# Nanobody variants against an ABM domain-containing protein

Target, an ABM domain-containing protein: MVDNCVSIHPYFVIKPGCSDQFREVCKKFISKTSSEQGCLYYGFSFAGHQAFCREGYVDADAALLHLDNVGVVIQEALQYAEIERLEIHGNADQLDILKEKVAALNPVLFTLEQGFRH

Starting nanobody, numbered sequentially along its chain: QVQLVETGGGLVQPGGSLRLSCTASGFTDLFVRMNWVRQAPGKGLEWLSGIFVSNGETYYADSVKGRFTISRDNAKNTLYLQMNSLQPDDTAVYFCARSGMMKPRGEYDYWGQGTQVTVSS

All structures and outcomes here come from computation, and none was measured by experiment.

## Variant 1

Q: After the F52→L/M101→G mutations in the nanobody, does predicted binding go down?

A: Yes, sharply. In the starting design, F52 in CDR2 lies against target G71, V72 and Q75, and M101 in CDR3 against target L67, G71 and L105. The variant has no reliable pose, plausibly because both mutations remove nonpolar surface. The starting design remains the running best.

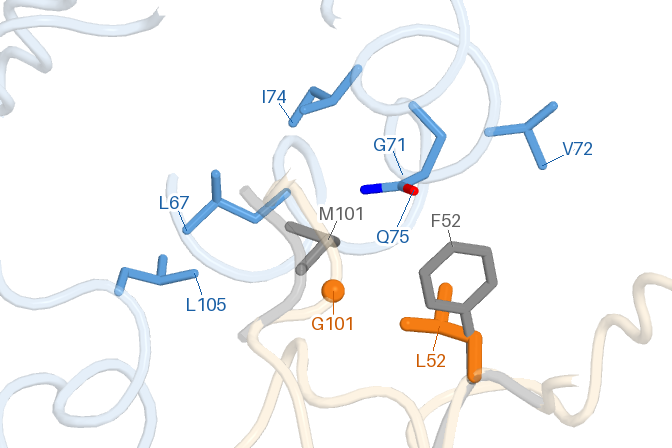
F52→L/M101→G overlaid on the earlier pose near target L67, G71, V72 and Q75, with old side chains gray, new ones orange and target residues blue. Each close-up shows one of several predicted models, with close polar atoms joined by dashes; the text goes by what most predictions agree on, which may be fewer bonds.

## Variant 2

Q: Is L30→Y/Y59→R neutral as far as predicted binding goes?

A: No, it is detrimental, and the pair is dropped. In CDR1, Y30 still touches target K101 but lacks the backbone hydrogen bond that L30 makes there. In CDR2, R59 only grazes target V72, which Y59 rests against. Binder D29 also loses its hydrogen bond to the backbone of target A104.

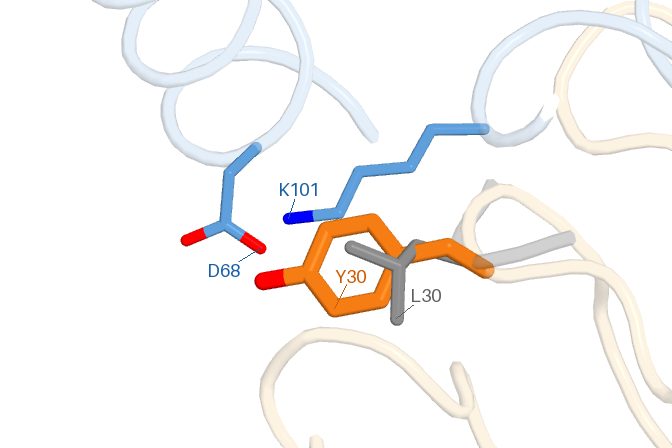
L30→Y beside target D68 and K101.

## Variant 3

Q: Is the N55→D/G100→S variant predicted to bind more strongly?

A: Yes, it appears to, and it becomes the running best. In CDR3, S100 hydrogen-bonds to the backbone of target A104, which glycine hardly reaches. In CDR2, D55 trades a hydrogen bond to the backbone of target D68 for a close approach of like charges, and binder R33 loses its bond to target Q75. Serine looks the likelier source of the gain, but neither mutation is tested alone.

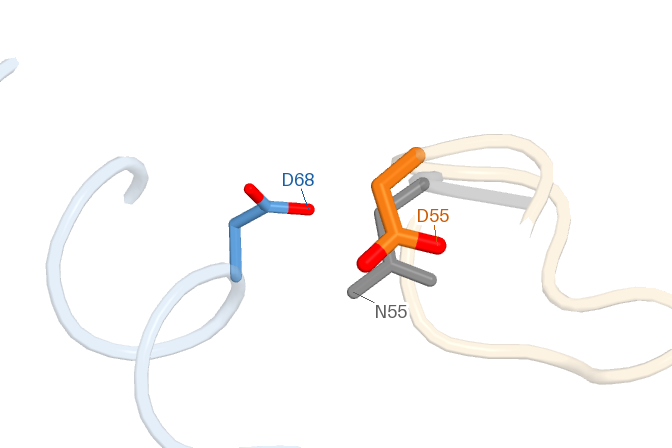
N55→D beside target D68.

## Variant 4

Q: Does L30→N/F31→N bring a gain in predicted affinity?

A: No, it brings a large loss, and no dependable pose emerges. In the running best, L30 meets target K101, while F31 sits among target L64, L67, D68, V102 and L105. A small, polar asparagine is probably a poor match for that mostly hydrophobic patch.

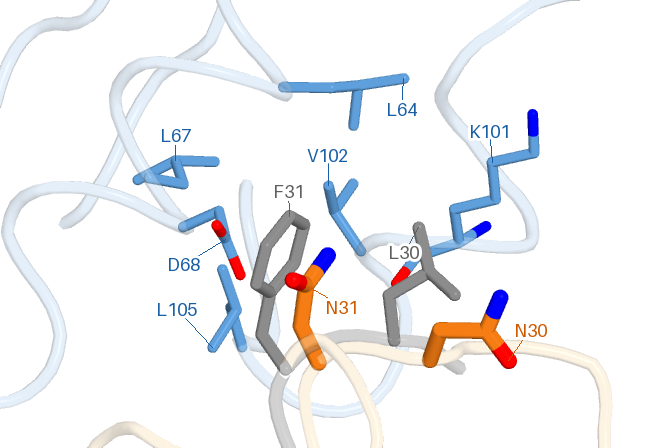
L30→N/F31→N overlaid on the earlier pose near target L64, L67, K101 and L105.

## Variant 5

Q: What does D29→L/F31→I do to the modelled strength of the complex?

A: It weakens it greatly, leaving the pose uncertain. D29 in CDR1 hydrogen-bonds to the backbone of target A103 and A104, which a leucine side chain cannot do. Isoleucine keeps binder position 31 hydrophobic but may not fill the space of a ring.

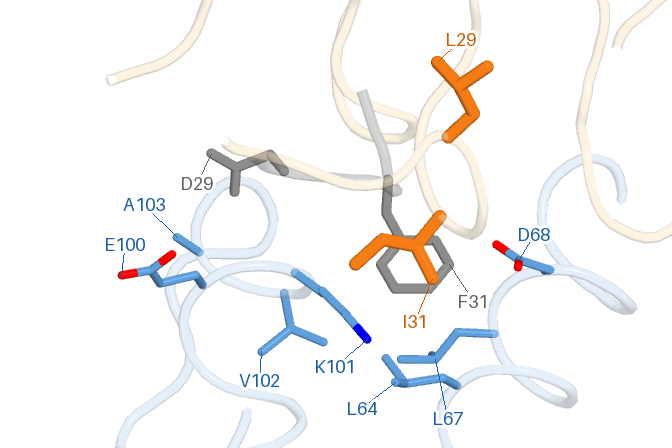
D29→L/F31→I near target L64, L67, V102 and A103.

## Variant 6

Q: Does predicted binding fall after D29→W/M101→L?

A: Yes, steeply, and the nanobody cannot be placed with confidence. Tryptophan puts a bulky ring where D29 bonds to the target backbone. Branched leucine may also fit less well than flexible M101 against target L67, G71, I74 and L105. Either could be responsible.

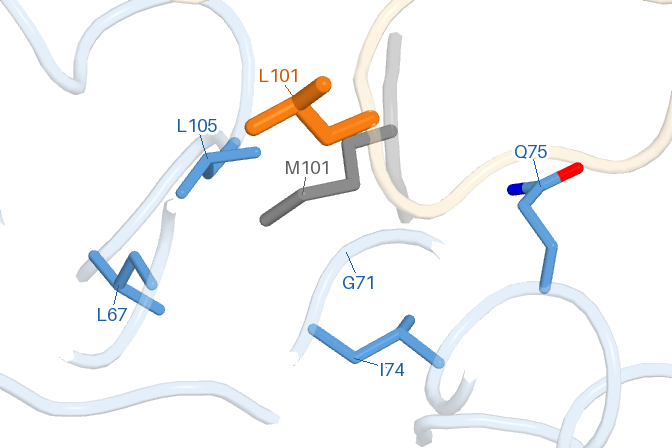
M101→L overlaid on the earlier pose near target L67, G71, I74 and L105.

## Variant 7

Q: Is V32→A/S54→W a neutral change for predicted binding?

A: No, it is highly detrimental. V32 in CDR1 only brushes target A104, whereas S54 in CDR2 hydrogen-bonds to target D68. Tryptophan may crowd that polar spot, though there is no trustworthy pose to confirm it.

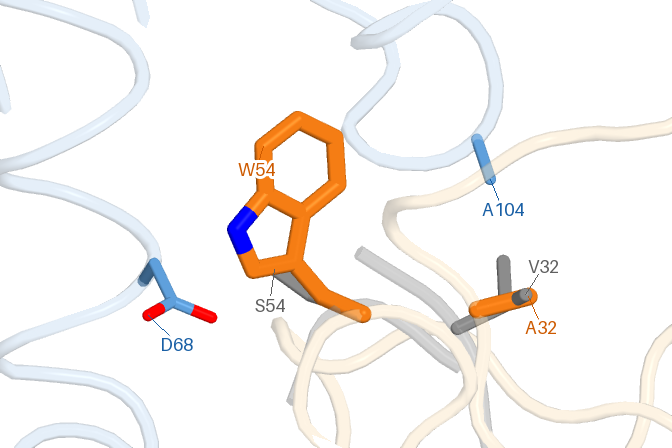
V32→A/S54→W overlaid on the earlier pose near target D68 and A104.

## Variant 8

Q: Is the S54→Y/R98→N variant expected to bind more strongly?

A: No, it is expected to bind far more weakly, and its pose is unresolved. Another large ring replaces the serine facing target D68. R98 in CDR3 scarcely meets target A104, but it might support the loop's shape, so the ring cannot take all the blame.

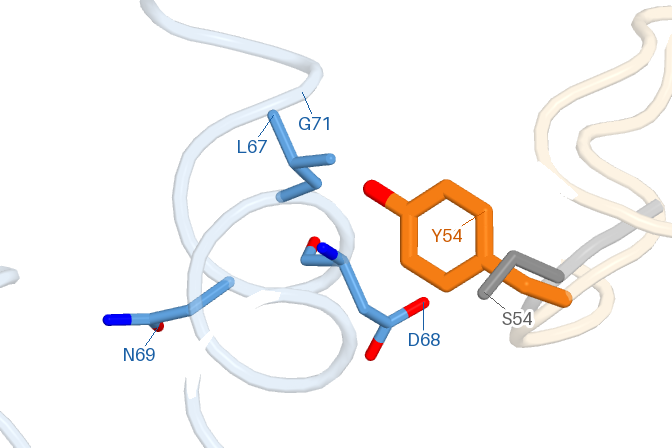
S54→Y overlaid on the earlier pose near target L67, D68, N69 and G71.

## Variant 9

Q: Does L30→Y/R33→I raise predicted affinity?

A: Yes, and this becomes the running best. Y30 keeps contact with target K101 and reaches target D68 with a hydrogen bond. I33 in CDR1 settles against target Q75, which R33 barely meets. Binder Y59 gains a bond to target Q75, binder F31 meets target K101 and binder P104 meets target L78, although D29 loses its bonds to the target backbone. Since L30→Y also appears in variant 2, its value seems to depend on the accompanying mutation.

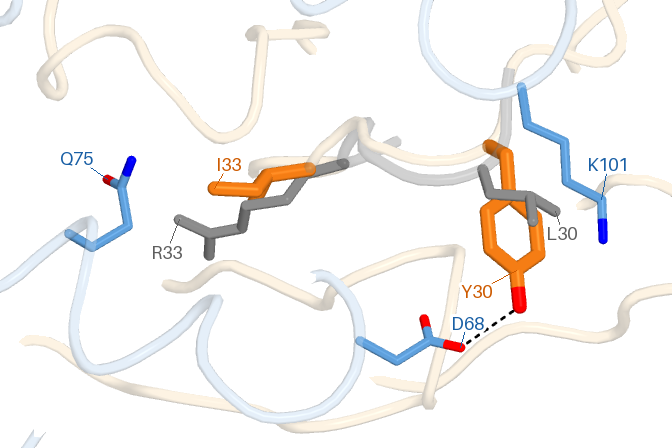
L30→Y/R33→I near target D68, Q75 and K101.

## Variant 10

Q: How does F31→E/S100→Q affect the computed strength of the complex?

A: It weakens it severely. E31 keeps only target L105 from the ring's broad packing and brings a negative charge close to target D68. Q100 preserves the hydrogen bond to the backbone of target A104, so the glutamate is the more probable cause.

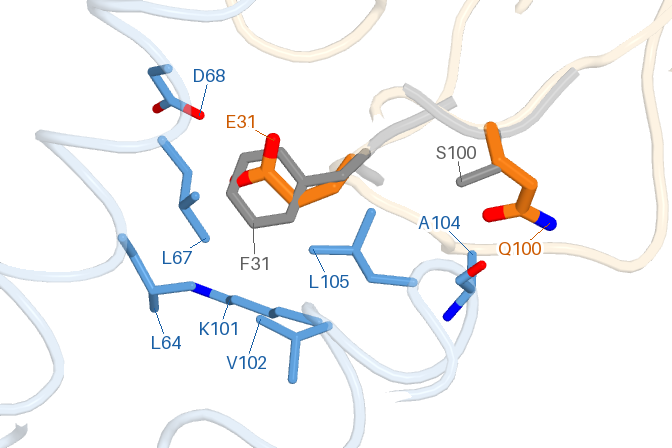
F31→E/S100→Q near target L64, D68, A104 and L105.

## Variant 11

Q: With F52→L/M102→F, does predicted binding go down?

A: Yes, it does. L52 touches target G71 but no longer V72 or Q75, and binder Y30 and Y59 lose their hydrogen bonds. In CDR3, F102 keeps methionine's contacts with target I74, I83, L86 and L105 and adds L67. The contacts thus point toward the missing ring at binder position 52.

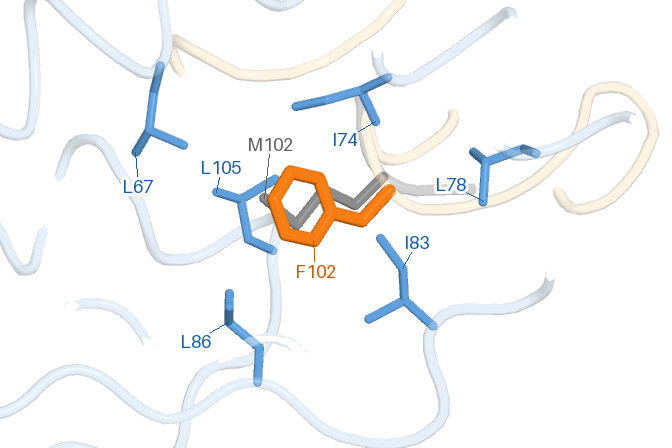
M102→F among target L67, I74, I83, L86 and L105.

## Variant 12

Q: Is Y59→K/K103→L neutral for modelled binding?

A: No, it is detrimental. K59 finds no stable partner, whereas Y59 both touches and hydrogen-bonds to target Q75. Binder Y30 also loses its bond to target D68. In CDR3, L103 still bonds to target Q75, since that contact uses the binder's backbone.

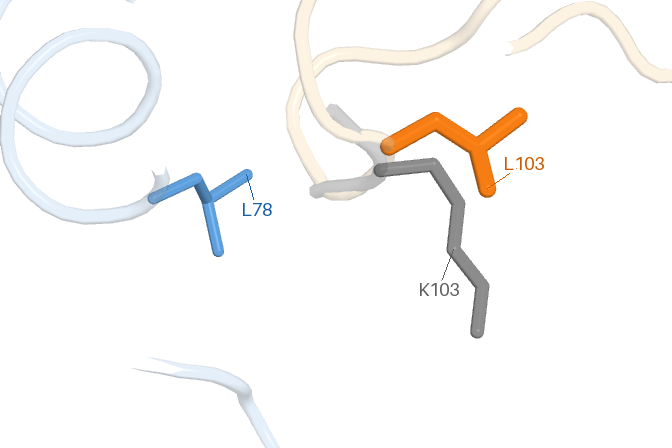
K103→L beside target L78.

## Variant 13

Q: Is the F52→W/E57→R variant predicted to bind more tightly?

A: No, it appears much weaker. W52 covers target G71 and V72 but misses Q75, and R57 in CDR2 gives up glutamate's contact with target V72. Binder I33 and Y59 lose interactions with target Q75, and binder M102 with target L86. The larger side chains may shift the whole fit.

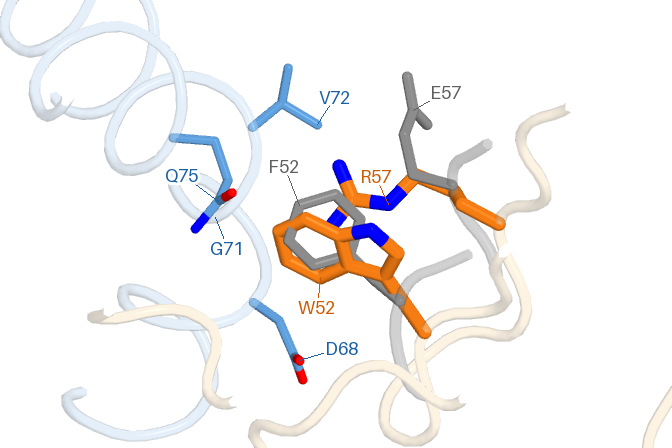
F52→W/E57→R near target D68, G71, V72 and Q75.

## Variant 14

Q: Is D29→I/M102→L predicted to be a gain-of-affinity change?

A: No, predicted affinity drops. I29 loses aspartate's contact with target A104, while L102 touches the same hydrophobic residues as methionine. Binder Y30 and Y59 lose their hydrogen bonds and binder P104 leaves target L78, suggesting a disturbance beyond the mutated sites.

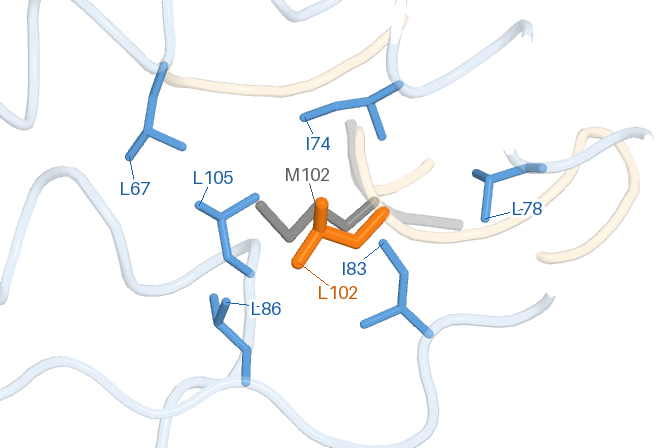
M102→L among target I74, I83, L86 and L105.

## Variant 15

Q: What does S54→K/S100→H do to the predicted strength of the complex?

A: It weakens it. Yet K54 forms a salt bridge with target D68, and H100 keeps the bond to target A104 while pressing against A104 and L105. Apart from binder Y30 losing its bond to target D68, the contacts do little to explain the decline.

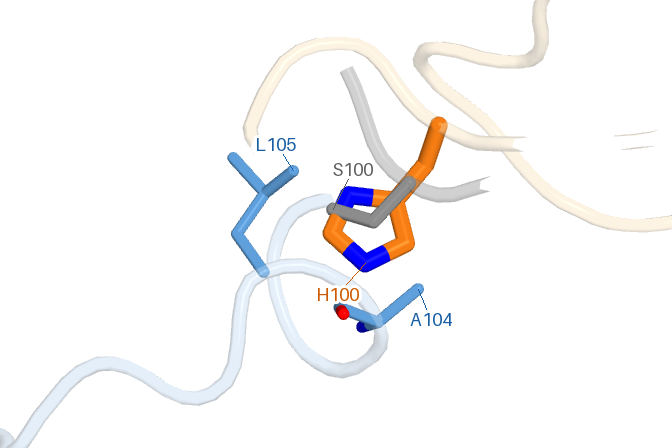
S100→H beside target A104 and L105.

## Variant 16

Q: After S54→R/Y59→F, does predicted binding decrease?

A: No, it stays about level, and the running best is unchanged. R54 forms a salt bridge with target D68, so this site can accept a long, flexible side chain. That may offset two losses: F59, lacking the hydroxyl, lets go of target Q75, and binder Y30 no longer bonds to target D68.

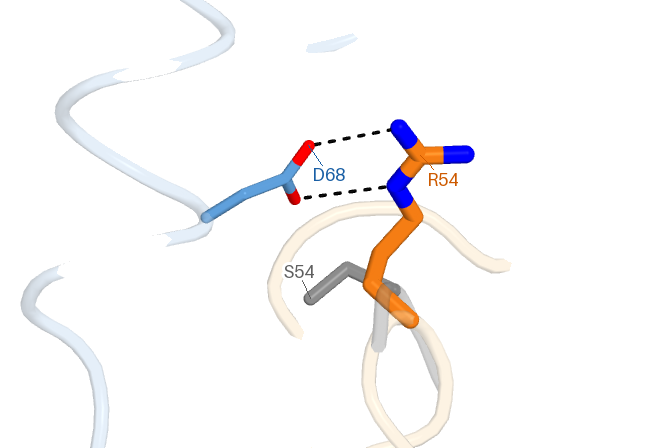
S54→R beside target D68.

## Variant 17

Q: Is E57→N/M102→F neutral as far as computed binding goes?

A: Yes, roughly, and the pair is not carried forward. N57 touches target V72 as glutamate does, and F102 occupies methionine's hydrophobic patch while also reaching target L67. This supports the inference that F52→L causes the loss in variant 11.

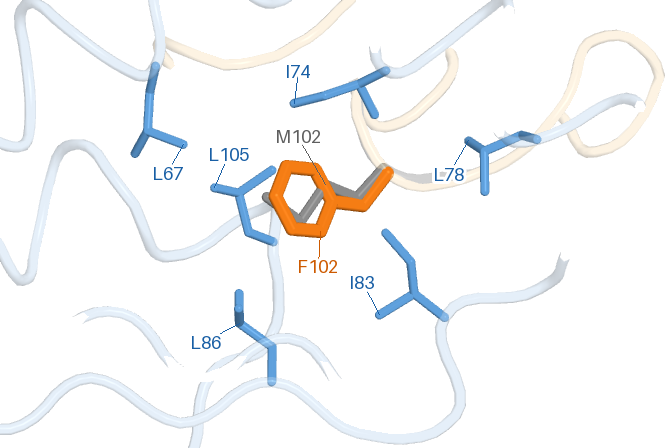
M102→F near target L67, I74, I83, L86 and L105.

## Variant 18

Q: Is the D55→P/M101→N variant expected to bind more strongly?

A: No, it appears weaker. Binder position 55 hardly touches target D68 with either residue. N101 retains the backbone hydrogen bond to target Q75 but loses methionine's packing against target L67, G71 and L105, probably because it is short and polar. The hydrogen bonds from binder Y30 and Y59 also disappear, as does the contact of binder P104 with target L78.

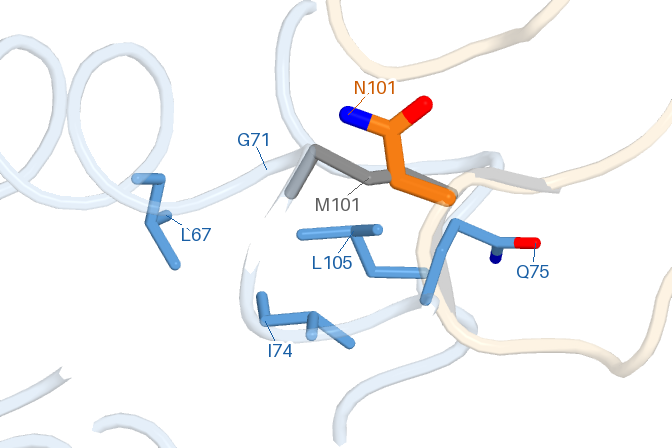
M101→N near target L67, G71, Q75 and L105.

## Variant 19

Q: Does F31→Y/Y59→R bring a gain in predicted affinity?

A: Yes, and it becomes the running best. Y31 keeps all of phenylalanine's packing and adds hydrogen bonds to target D68 and the backbone of target L64. R59 exchanges tyrosine's hold on target Q75 for contact with V72, and binder S54 loses its bond to target D68. The new hydroxyl is a plausible source of the gain, though no variant isolates it.

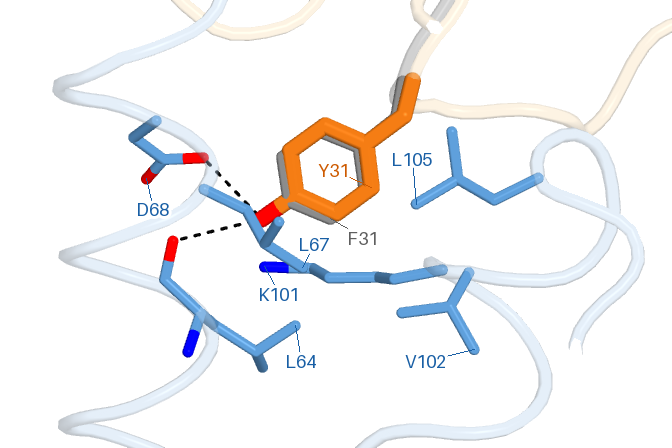
F31→Y among target L64, L67, D68, K101, V102 and L105.

## The final design and what the target wants

Variant 19 is the best overall and is predicted to bind far better than the start. It carries L30→Y/F31→Y/R33→I/N55→D/Y59→R/G100→S.

Final sequence: QVQLVETGGGLVQPGGSLRLSCTASGFTDYYVIMNWVRQAPGKGLEWLSGIFVSDGETRYADSVKGRFTISRDNAKNTLYLQMNSLQPDDTAVYFCARSSMMKPRGEYDYWGQGTQVTVSS

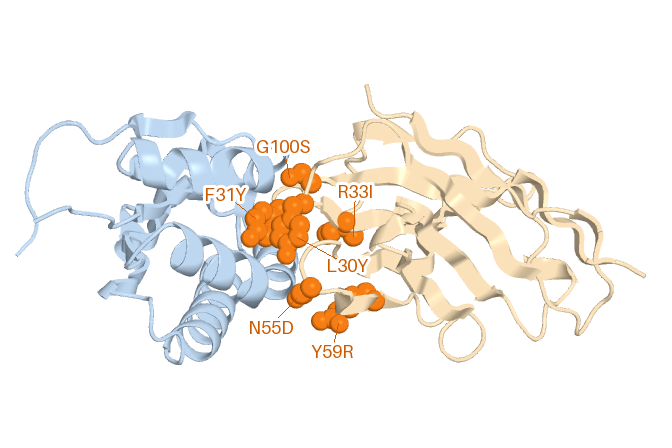
The whole final complex, with the target pale blue, the binder pale orange and side chains that differ from the start as orange spheres.

The predictions favor a hydrophobic core built on binder positions 31, 52, 101 and 102, although paired mutations make each preference an inference. Position 31 suits an aromatic ring against target L64, L67, V102 and L105, with tyrosine adding hydrogen bonds. Position 52 does best with phenylalanine across target G71, V72 and Q75. Position 101 favors methionine, while 102 accepts methionine or phenylalanine against target I74, I83, L86 and L105.

Around this core, the predictions favor binder Y30 together with I33, aspartate at 29, and serine at 100 for bonding to the backbone of target A104. Binder position 54 accepts serine or arginine near target D68, while the choice at 59 seems to depend on context.

They argue against losing the ring at binder position 31, especially for an acid, and against resizing the side chain at 52, shortening it at 101 or placing a bulky aromatic at 54.